# Mutating a nanobody against a Pseudomonadota restriction endonuclease

The target was a restriction endonuclease from Pseudomonadota, or possibly one domain of it: MKTKTQYIAPMSLWLVVRKRYNERGLFIEPAWVGVGDGKHDGPAIFTSRILAGIYAHMRNKYYASDDSNNWGIISLQKFDLLQHVRACNGKLFCMMTFGFSFEDAHSIIVKTGAPRIRYVPLPFEPPADTDEITFLFNQWAFDFIRNELRSIGLPKYEEELEAIDELSDDEFEATLKLAISRVNVCREPTERDKSLWGVYSPSHEAWISGDEIPCTSPDEHSARMMH

The starting nanobody, numbered sequentially rather than by an antibody scheme: EVQVVESGGGLVQPGGSLRLSCAASGFDFDNDESLLAWYRQAPGNQHERVAIISVRGLTDYRDSVKGRFTISRDNAKNTGYLQMNSLKSEDTAVYYCATSQNGVLSNSKSHGYWGQGTQVTVSS

Co-folded model of the target and the binder:
């Protein structure tokens, strides 16, 4: 029986995925991020269709190759995290990704072939004995993300995302190409920590960036750790 | 003790309306991770989600009820509602209110807090 998971969030959520094969056949692998300790890691889940598209594009362009390196995007509603969490001993982290790190006002950081992202880690630990769940993401994460976007001049960014979600594939691809053309890539960033981050704003046809708000809690501090 | 009690079920003709109520007690309905949902079960079927609402008013509906059913909640009264309009025979089921304090519900009654159910029958 297929397991069904419904996710409740204030916006559509997106994954970056690729097709892979394992001992059970075809497998859809999400881009996996975190601190690298195997315990606070999990799928990157994008709060924006366009940010997910940019991430997939940069990963396809700059990552050192293997034959299966063909990243695309999928709606989280079409992806079953429940089966993946069971392979992770019942717990993983959803890395709620809301922007990219910048080297300077014109360049996003793509160090090891993947864009450096800004995210809030949210635990996902569903009941072990269910074949269908409804999961509400922690609303504090979206309050934090909304406040960060306000601080860089985008208090209504969520409204732009609804319009992007409704684009056809061809319209979305055109929007994505424009976004990519409007930013440079820094592959050899300076070694000091960067507080500069941003997003592409379709309504402004521009990248909008600014410094992060000073961290005031352990959860906000963890969200600013980069890999 | 946590209690969840449904009311408002009954027999109605096709095209009719019913309003279900869900009274909860013994926990904080105003919790930011609180979920309230309506599930239904017809004989021989699993529980299916009908509608869900978060404390902040985020909703989702089963496609077959969109535009006909409206979920709402009054956090001050610890009460949830399901307004059912344009009822069809396929809406006939036992309707359950289910609540959660940790942002997770499942189709299993062993997770979250469920009421006893209220019968809705749509028949001419």
């Amino acid at each position: 029986m297929k397991t069904k998971t419904q996710y409740i969030a204030p916006m559509s959520l997106w994954l970056v995925v690729r097709k892979r094969y394992n001992e059970r056949g075809l497998f859809i692998e999400p881009a996996w991020v975190g601190v690298g300790d195997g315990k606070h890691d999990g799928p990157a889940i994008f709060t924006s269709r366009i940010l997910a598209g940019i991430y997939a594009h940069m990963r396809n362009k700059y990552y050192a190759s293997d034959d299966s390196n063909n990243w695309g995007i999928i709606s989280l509603q079409k992806f079953d995290l429940l089966q993946h969490v069971r392979a992770c001993n019942g717990k993983l982290f959803c890395m709620m990704t809301f922007g990219f790190s910048f080297e300077d006002a014109h360049s996003i950081i793509v160090k090891t072939g993947a864009p450096r992202i800004r995210y809030v880690p949210l635990p996902f630990e569903p009941p072990a004995d269910t074949d269908e769940i409804t999961f509400l993401f922690n609303q504090w994460a979206f309050d934090f993300i909304r406040n960060e976007l306000r601080s860089i001049g985008l208090p209504k960014y969520e409204e732009e995302l609804e319009a992007i979600d409704e684009l056809s594939d061809d319209e979305f691809e055109a929007t994505l190409k424009l976004a990519i053309s409007r930013v440079n890539v820094c592959r050899e960033p300076t070694e000091r920590d960067k507080s500069l981050w941003g997003v592409y704003s379709p309504s402004h046809e521009a990248w909008i960036s600014g410094d992060e708000i000073p961290c005031t809690s352990p959860d906000e501090h963890s969200a600013r750790m980069m890999h | 003790e946590v209690q969840v009690v449904e009311s408002g079920g009954g027999l109605v003709q096709p095209g009719g309306s019913l309003r279900l109520s869900c009274a909860a007690s013994g926990f904080d309905f105003d919790n930011d991770e609180s979920l309230l949902a309506w599930y239904r079960q017809a004989p021989g079927n699993q529980h299916e989600r009908v509608a869900i609402i978060s404390v902040r008013g985020l909703t989702d509906y089963r496609d077959s009820v969109k535009g006909r059913f409206t979920i709402s909640r009054d956090n001050a009264k610890n009460t949830g509602y399901l307004q059912m309009n344009s009822l069809k025979s396929e809406d006939t089921a036992v309707y359950y209110c289910a609540t959660s304090q940790n942002g997770v519900l499942s189709n299993s009654k062993s997770h979250g807090y469920w009421g006893q159910g209220t019968q809705v029958t749509v028949s001419s």

All structures here were predicted, and the binding outcomes were computed from them rather than measured.

## CDR1 and CDR2 side chains

Step 1 was R56K. In the binder's CDR2, Arg56 rested against target Gln139 and formed a salt bridge with Asp143, although it also lay near the target's positively charged Arg146. As for R56K on this binder, it was predicted to bind more loosely, so the starting design remained the incumbent.

The variant could not be placed reliably on the target, leaving no new contacts to inspect. Since lysine kept the charge, the likely loss was arginine's reach or its flat guanidinium group, which can offer a carboxylate paired hydrogen bonds.

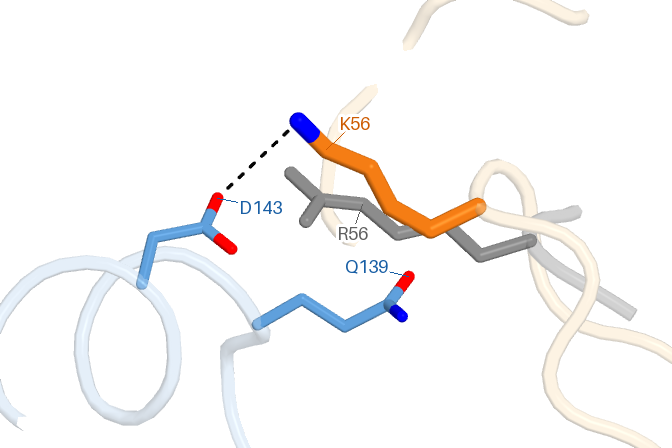
R56K beside target Gln139 and Asp143, with the old side chain in gray, the new one in orange and target residues in blue. Throughout, dashed lines are the polar contacts of just the one model drawn; only those that persist from model to model count as bonds in the text.

Step 2, L35W, changed a CDR1 leucine that lay against target Leu136. After L35W, the binder was expected to bind far more loosely, and the mutation was dropped.

No dependable binding arrangement emerged. Two leucines can make a compact hydrophobic contact, and a rigid indole was probably too large to take over one side of it.

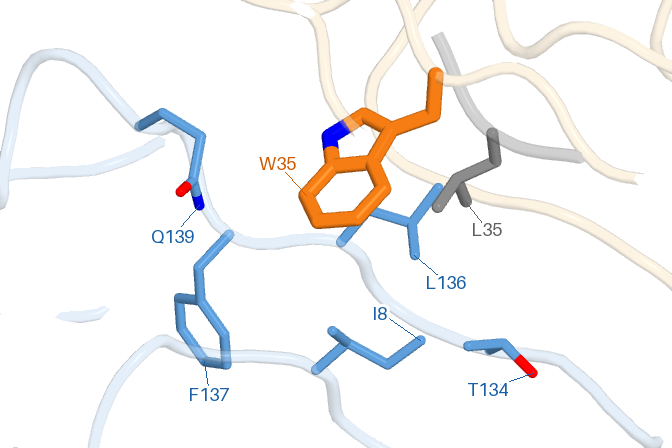
L35W with target Ile8, Thr134, Leu136, Phe137 and Gln139.

Step 3 was I52V in CDR2, where Ile52 touched target Thr134. The short version for I52V was better predicted binding, and this design became the incumbent.

Val52 kept the Thr134 contact and also met target Ile8. Valine retains isoleucine's branching with one carbon fewer, so it may have let the two surfaces settle together more comfortably.

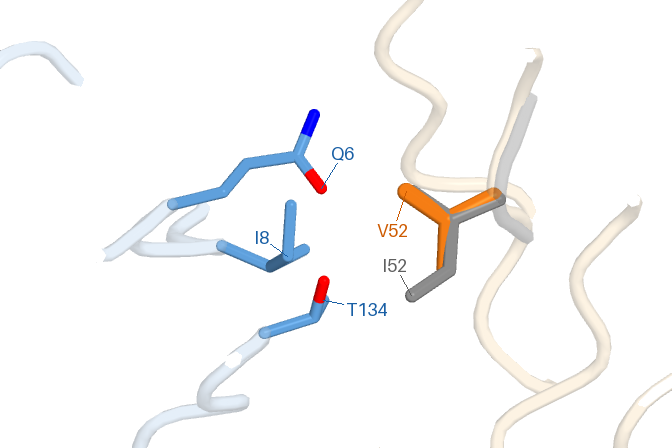
I52V with target Gln6, Ile8 and Thr134.

## CDR3 and its neighboring loops

Step 4 combined L35F+S106R+N107R. The binder's Leu35 sat against target Leu136. In CDR3, Ser106 only grazed target Thr130, Glu132 and Ile133, while Asn107 hydrogen-bonded to Glu132, including backbone to backbone. Following these mutations, the target was predicted to be bound far worse than by the incumbent, which stayed.

The modelled complex was too uncertain to interpret. All three side chains had grown, so crowding was plausible despite the acidic target residue near the new arginines, but no single mutation could be blamed.

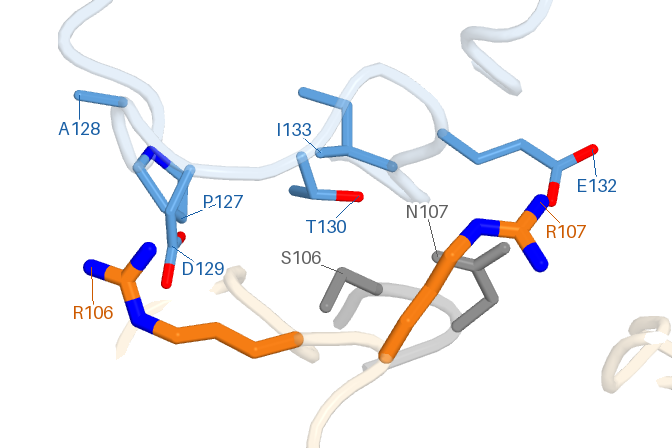
S106R+N107R laid onto the earlier design's pose, near target Pro127, Asp129, Thr130, Glu132 and Ile133.

Step 5 was L58F+D60S+H111F. In CDR2, Leu58 covered target Ile8, Ala9 and Pro10, and Asp60 touched and hydrogen-bonded to target Gln6. In CDR3, His111 leaned on target Pro127. On this binder, the trio gave looser predicted binding and was not kept.

Phe58 reached only Ile8, whereas Ser60 still hydrogen-bonded to Gln6 and Phe111 still met Pro127. Elsewhere, binder Gln46 gained a hydrogen bond to target Asp131, and binder Val52 lost touch with target Thr134. Position 58 was a reasonable suspect, since a flat ring may follow that small nonpolar patch less well than a branched leucine, but it was not changed alone.

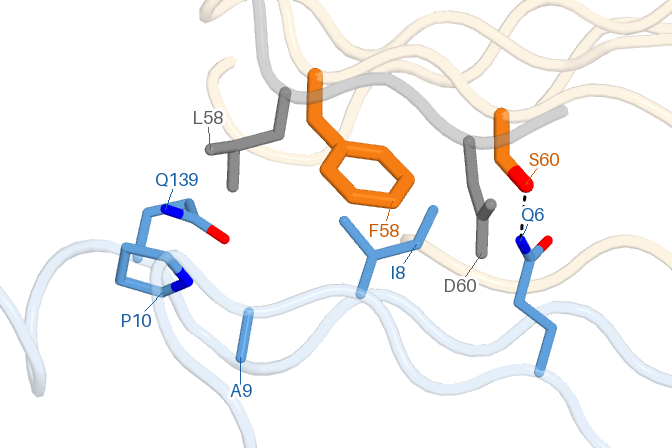
L58F+D60S with target Gln6, Ile8, Ala9, Pro10 and Gln139.

Step 6 brought E33G+D60S+S106T. Glu33 in CDR1 only brushed target Leu136 and Asn138. Binder Asp60 engaged target Gln6, and binder Ser106 skimmed target Thr130, Glu132 and Ile133. After these mutations, the binder was expected to bind tighter, and all three were carried forward.

Gly33 made little contact, and Ser60 preserved both the packing and the hydrogen bond with Gln6. Thr106 now rested properly against Thr130 and Ile133. Its extra methyl group may have filled a gap, though removing two negative charges could also have helped against a site with several acidic residues.

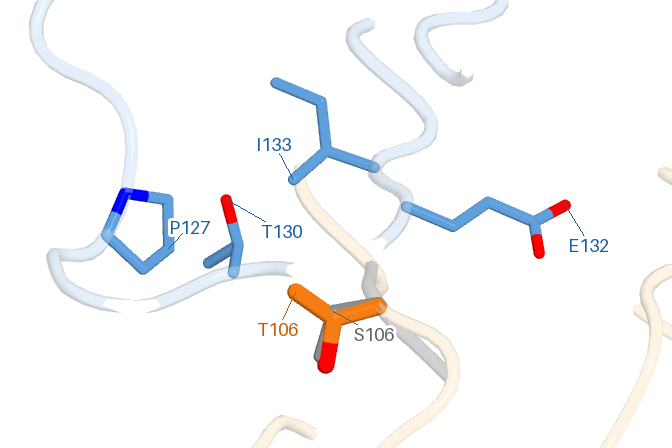
S106T with target Pro127, Thr130, Glu132 and Ile133.

Step 7 was G33N+V55A. The binder's Gly33 scarcely reached target Leu136, and Val55 in CDR2 had no consistent partner on the target. In short, predicted binding improved, and the pair joined the incumbent.

Asn33 made a hydrogen bond to the backbone of target Gln139, while Ala55 still had no steady contact. A neutral amide suits an exposed backbone group, so the new bond was the likelier explanation, although an indirect effect of Ala55 could not be excluded.

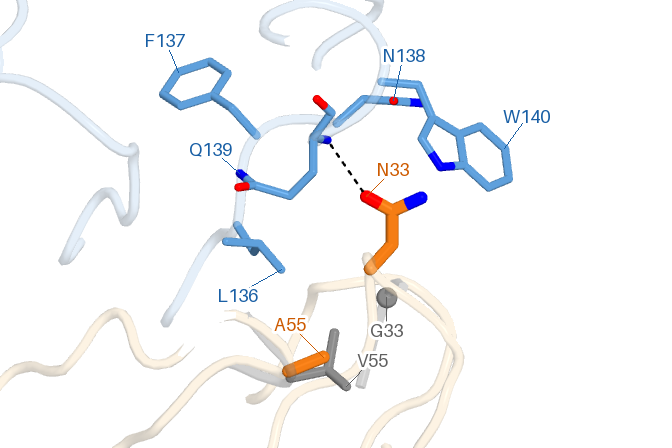
G33N+V55A with the target stretch from Leu136 to Trp140.

## Around target Leu136 and Pro10

Step 8 was L35W+S54T+G103E. All three binder positions met target Leu136: Leu35 and Ser54 by packing, and Gly103 of CDR3 through a hydrogen bond between backbones. Following this set, the target was expected to be held far more weakly than by the incumbent, so it was discarded.

Trp35 hardly touched Leu136, while Thr54 stayed against it. Glu103 kept the backbone bond, touched target Phe135 and hydrogen-bonded to target Asn138. Binder Arg49 gained contacts with target Gln6 and Thr134, as did binder Ser60 with target Ile8. However, the binder lost the bonds from Asn33 and Arg49 to the target backbone, along with Val52's contact on Thr134. This looked like a shifted interface, and tryptophan, already unfavorable alone, was the leading suspect.

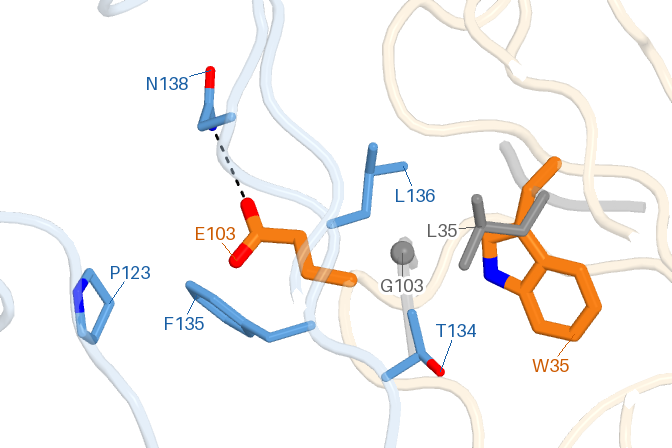
L35W+G103E with target Pro123, Thr134, Phe135, Leu136 and Asn138.

Step 9 paired L58F+N107T. Binder Leu58 spanned target Ile8, Ala9 and Pro10. Binder Asn107 hydrogen-bonded to target Thr130, lay against Glu132 and paired with its backbone. Regarding L58F+N107T, the prediction was much looser binding, and the incumbent stood.

Phe58 touched only Pro10, and Thr107 stayed against Glu132 without the hydrogen bonds. Either loss could have mattered. As in step 5, phenylalanine covered less of the patch than leucine, which suggested that shape counted for more there than hydrophobic bulk.

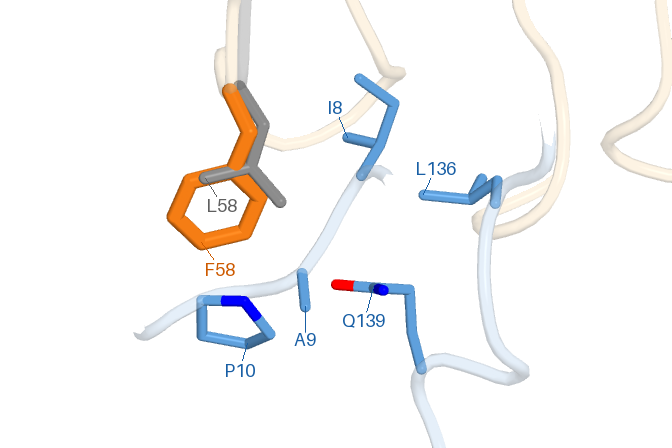
L58F with target Ile8, Ala9, Pro10, Leu136 and Gln139.

Step 10 was S54F+R56H, both in CDR2. Ser54 adjoined target Leu136, and Arg56 lay along target Gln139 and bridged to Asp143. After S54F+R56H, the binder was predicted to hold on far more loosely, and neither mutation was retained.

No trustworthy placement was found. Histidine is shorter than arginine and mostly neutral, so it probably could not sustain the salt bridge. Phenylalanine may also have overfilled the space that serine occupied.

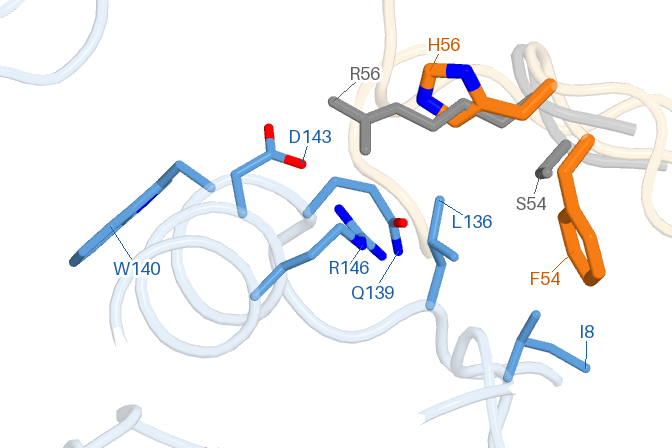
S54F+R56H with target residues including Leu136, Gln139, Asp143 and Arg146.

Step 11 was N33T+L105W. Binder Asn33 bonded to the backbone of target Gln139, and Leu105 in CDR3 paired its own backbone with that of target Thr134. The short version was much worse predicted binding, leaving the incumbent in place.

The variant's contacts could not be read with confidence. Threonine may have been too short to replace the asparagine, or the indole may have disturbed how CDR3 lay along the target strand.

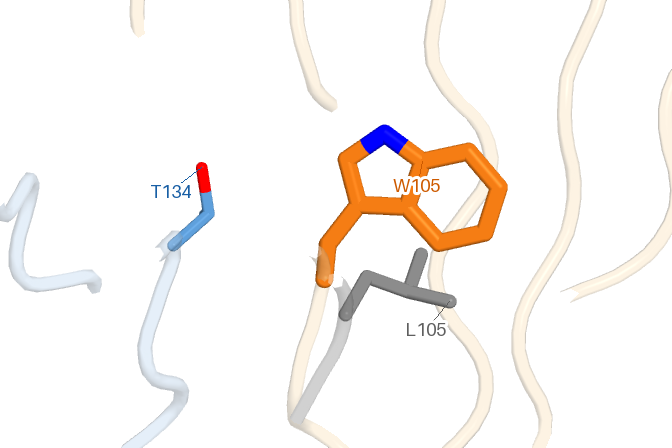
L105W with target Thr134.

Step 12 combined N33Q+L35R+L58N. The binder's Asn33 held the target backbone at Gln139, its Leu35 met target Leu136, and its Leu58 covered target Ile8 through Pro10. Following these changes, the target was predicted to be bound far less well than by the incumbent, and they were set aside.

There was no reliable complex to examine. Swapping two leucines for a charged and a polar residue likely deprived both nonpolar patches of suitable partners. The effect of the longer amide at position 33 could not be separated out.

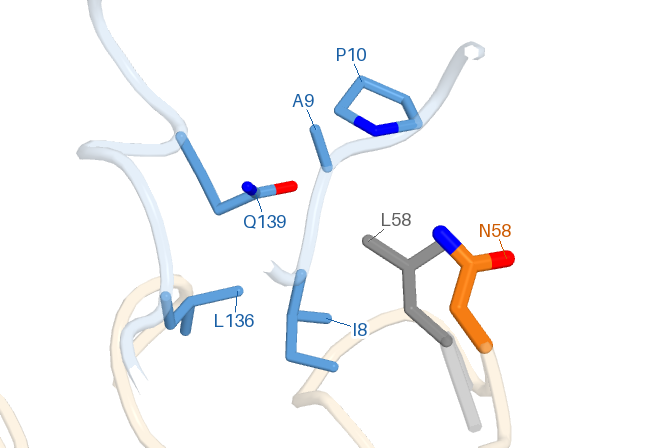
L58N laid onto the earlier design's pose, with target Ile8, Ala9, Pro10, Leu136 and Gln139.

## The target's Thr134 strand and its flanks

Step 13, V52I, put isoleucine back where the binder's Val52 touched target Thr134. On this binder, V52I was computed to loosen binding, so valine stayed.

Ile52 also touched Thr134, so the contacts did not explain the difference. The result agreed with step 3, but here valine was favored without any packing on target Ile8, suggesting that this contact was not its whole advantage.

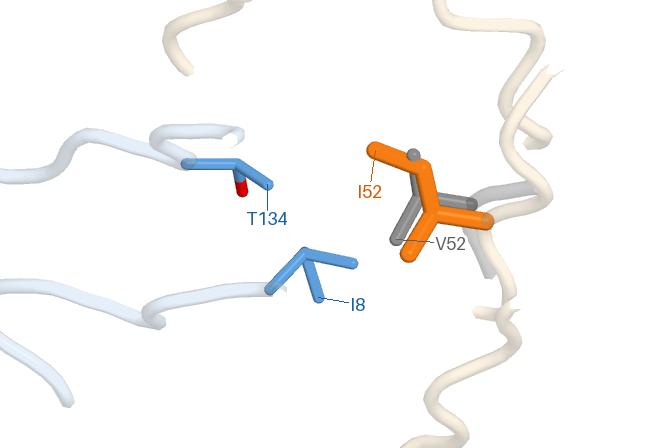
V52I with target Ile8 and Thr134.

Step 14 was H111Y. The binder's His111 rested on target Pro127 and hydrogen-bonded to Asp129. After H111Y, the binder was expected to bind about as before, and the incumbent kept its histidine.

Tyr111 retained the proline contact without the hydrogen bond. Rings sit well against proline, so either that bond contributed little or the larger ring made up for it.

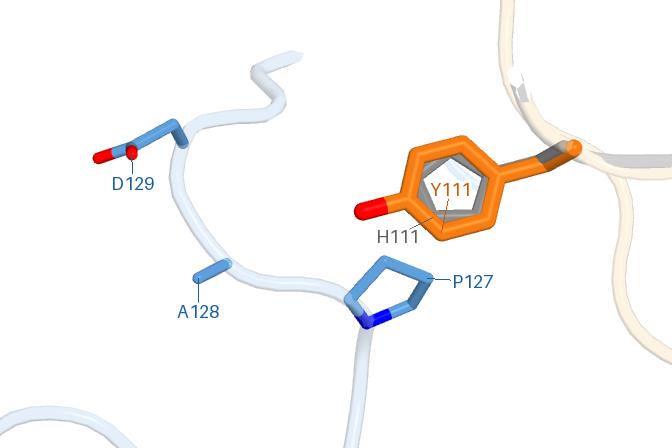
H111Y with target Pro127, Ala128 and Asp129.

Step 15 was L35T+R56Y+N107R. Binder Leu35 contacted target Leu136, binder Arg56 engaged target Gln139 and Asp143, and binder Asn107 bonded to target Thr130 and Glu132. In brief, predicted binding was far worse, and nothing was carried forward.

How the variant would sit remained uncertain. Tyrosine could not supply a salt bridge, threonine offered less nonpolar surface, and arginine was much longer than asparagine. Any of these might have contributed.

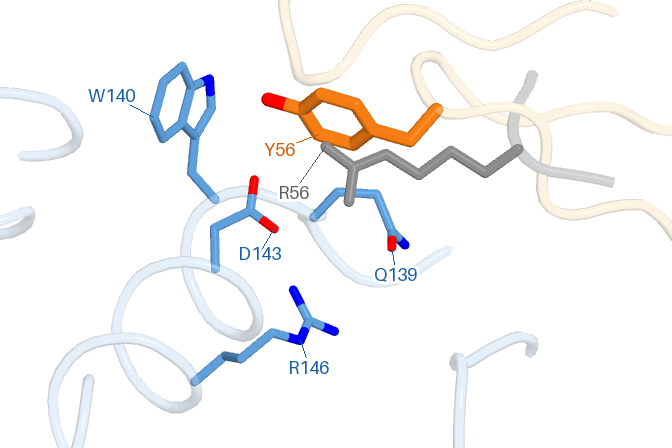
R56Y with target Gln139, Trp140, Asp143 and Arg146.

Step 16 was S34V+L105F. Ser34 in CDR1 made only glancing contact with target Leu136, and binder Leu105 shared a backbone hydrogen bond with target Thr134. Following S34V+L105F, the target was expected to be bound much worse than by the incumbent, and the pair was dropped.

Val34 remained marginal and Phe105 kept the backbone bond, but binder Asn33 lost its bond to target Gln139. A branched valine next door may have reshaped CDR1. Still, both variants with an aromatic residue at position 105 had fared badly, so Phe105 could not be cleared.

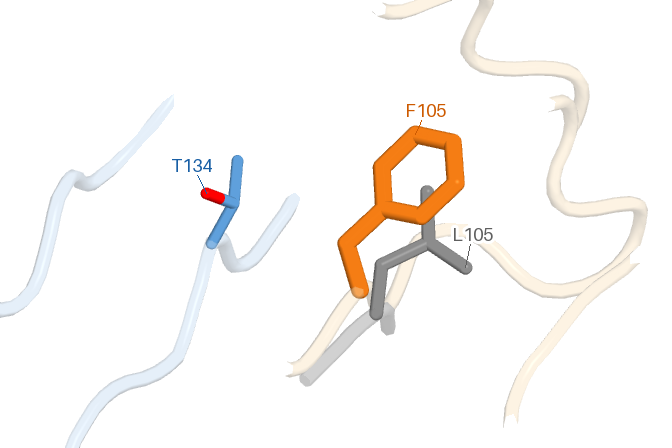
L105F with target Thr134.

## The whole interface

The best design was the incumbent from step 7, carrying E33N+I52V+V55A+D60S+S106T relative to the start. Its interface was modelled with confidence, and its predicted binding was far better than the starting nanobody's.

Its sequence: EVQVVESGGGLVQPGGSLRLSCAASGFDFDNDNSLLAWYRQAPGNQHERVAVISARGLTSYRDSVKGRFTISRDNAKNTGYLQMNSLKSEDTAVYYCATSQNGVLTNSKSHGYWGQGTQVTVSS

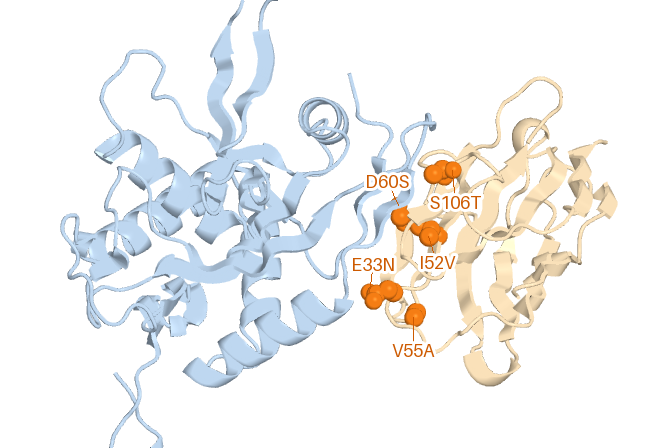
The final complex, with the target in pale blue, the binder in pale orange and the side chains that differ from the start as orange spheres.

The predictions favored a CDR3 running along the target, with the backbones of binder Gly103, Leu105 and Asn107 bonded to target Leu136, Thr134 and Glu132. Binder Val104 lay against target Pro127 and Phe135, framework Arg49 formed a salt bridge with target Glu132, and binder Asp32 hydrogen-bonded to target Trp140, though none of these three was mutated.

Among the binder's side chains, single mutations supported leucine at 35 against target Leu136, valine at 52 against Thr134, and arginine at 56 for Asp143, while position 111 accepted histidine or tyrosine. Combined mutations pointed less firmly to leucine at 58 for the target's Ile8 to Pro10 patch, hydrogen-bonding asparagines at 33 and 107, and threonine at 106, with a small serine sufficing at 60.

The predictions argued against tryptophan at 35, isoleucine at 52 and even the conservative lysine at 56. They also disfavored every combination that put an aromatic ring at 35, 54, 58 or 105, a polar or charged residue at 35 or 58, or arginine at 106 or 107. Modelled binding improved when those leucines and Arg56 were left intact and small adjustments were made around them.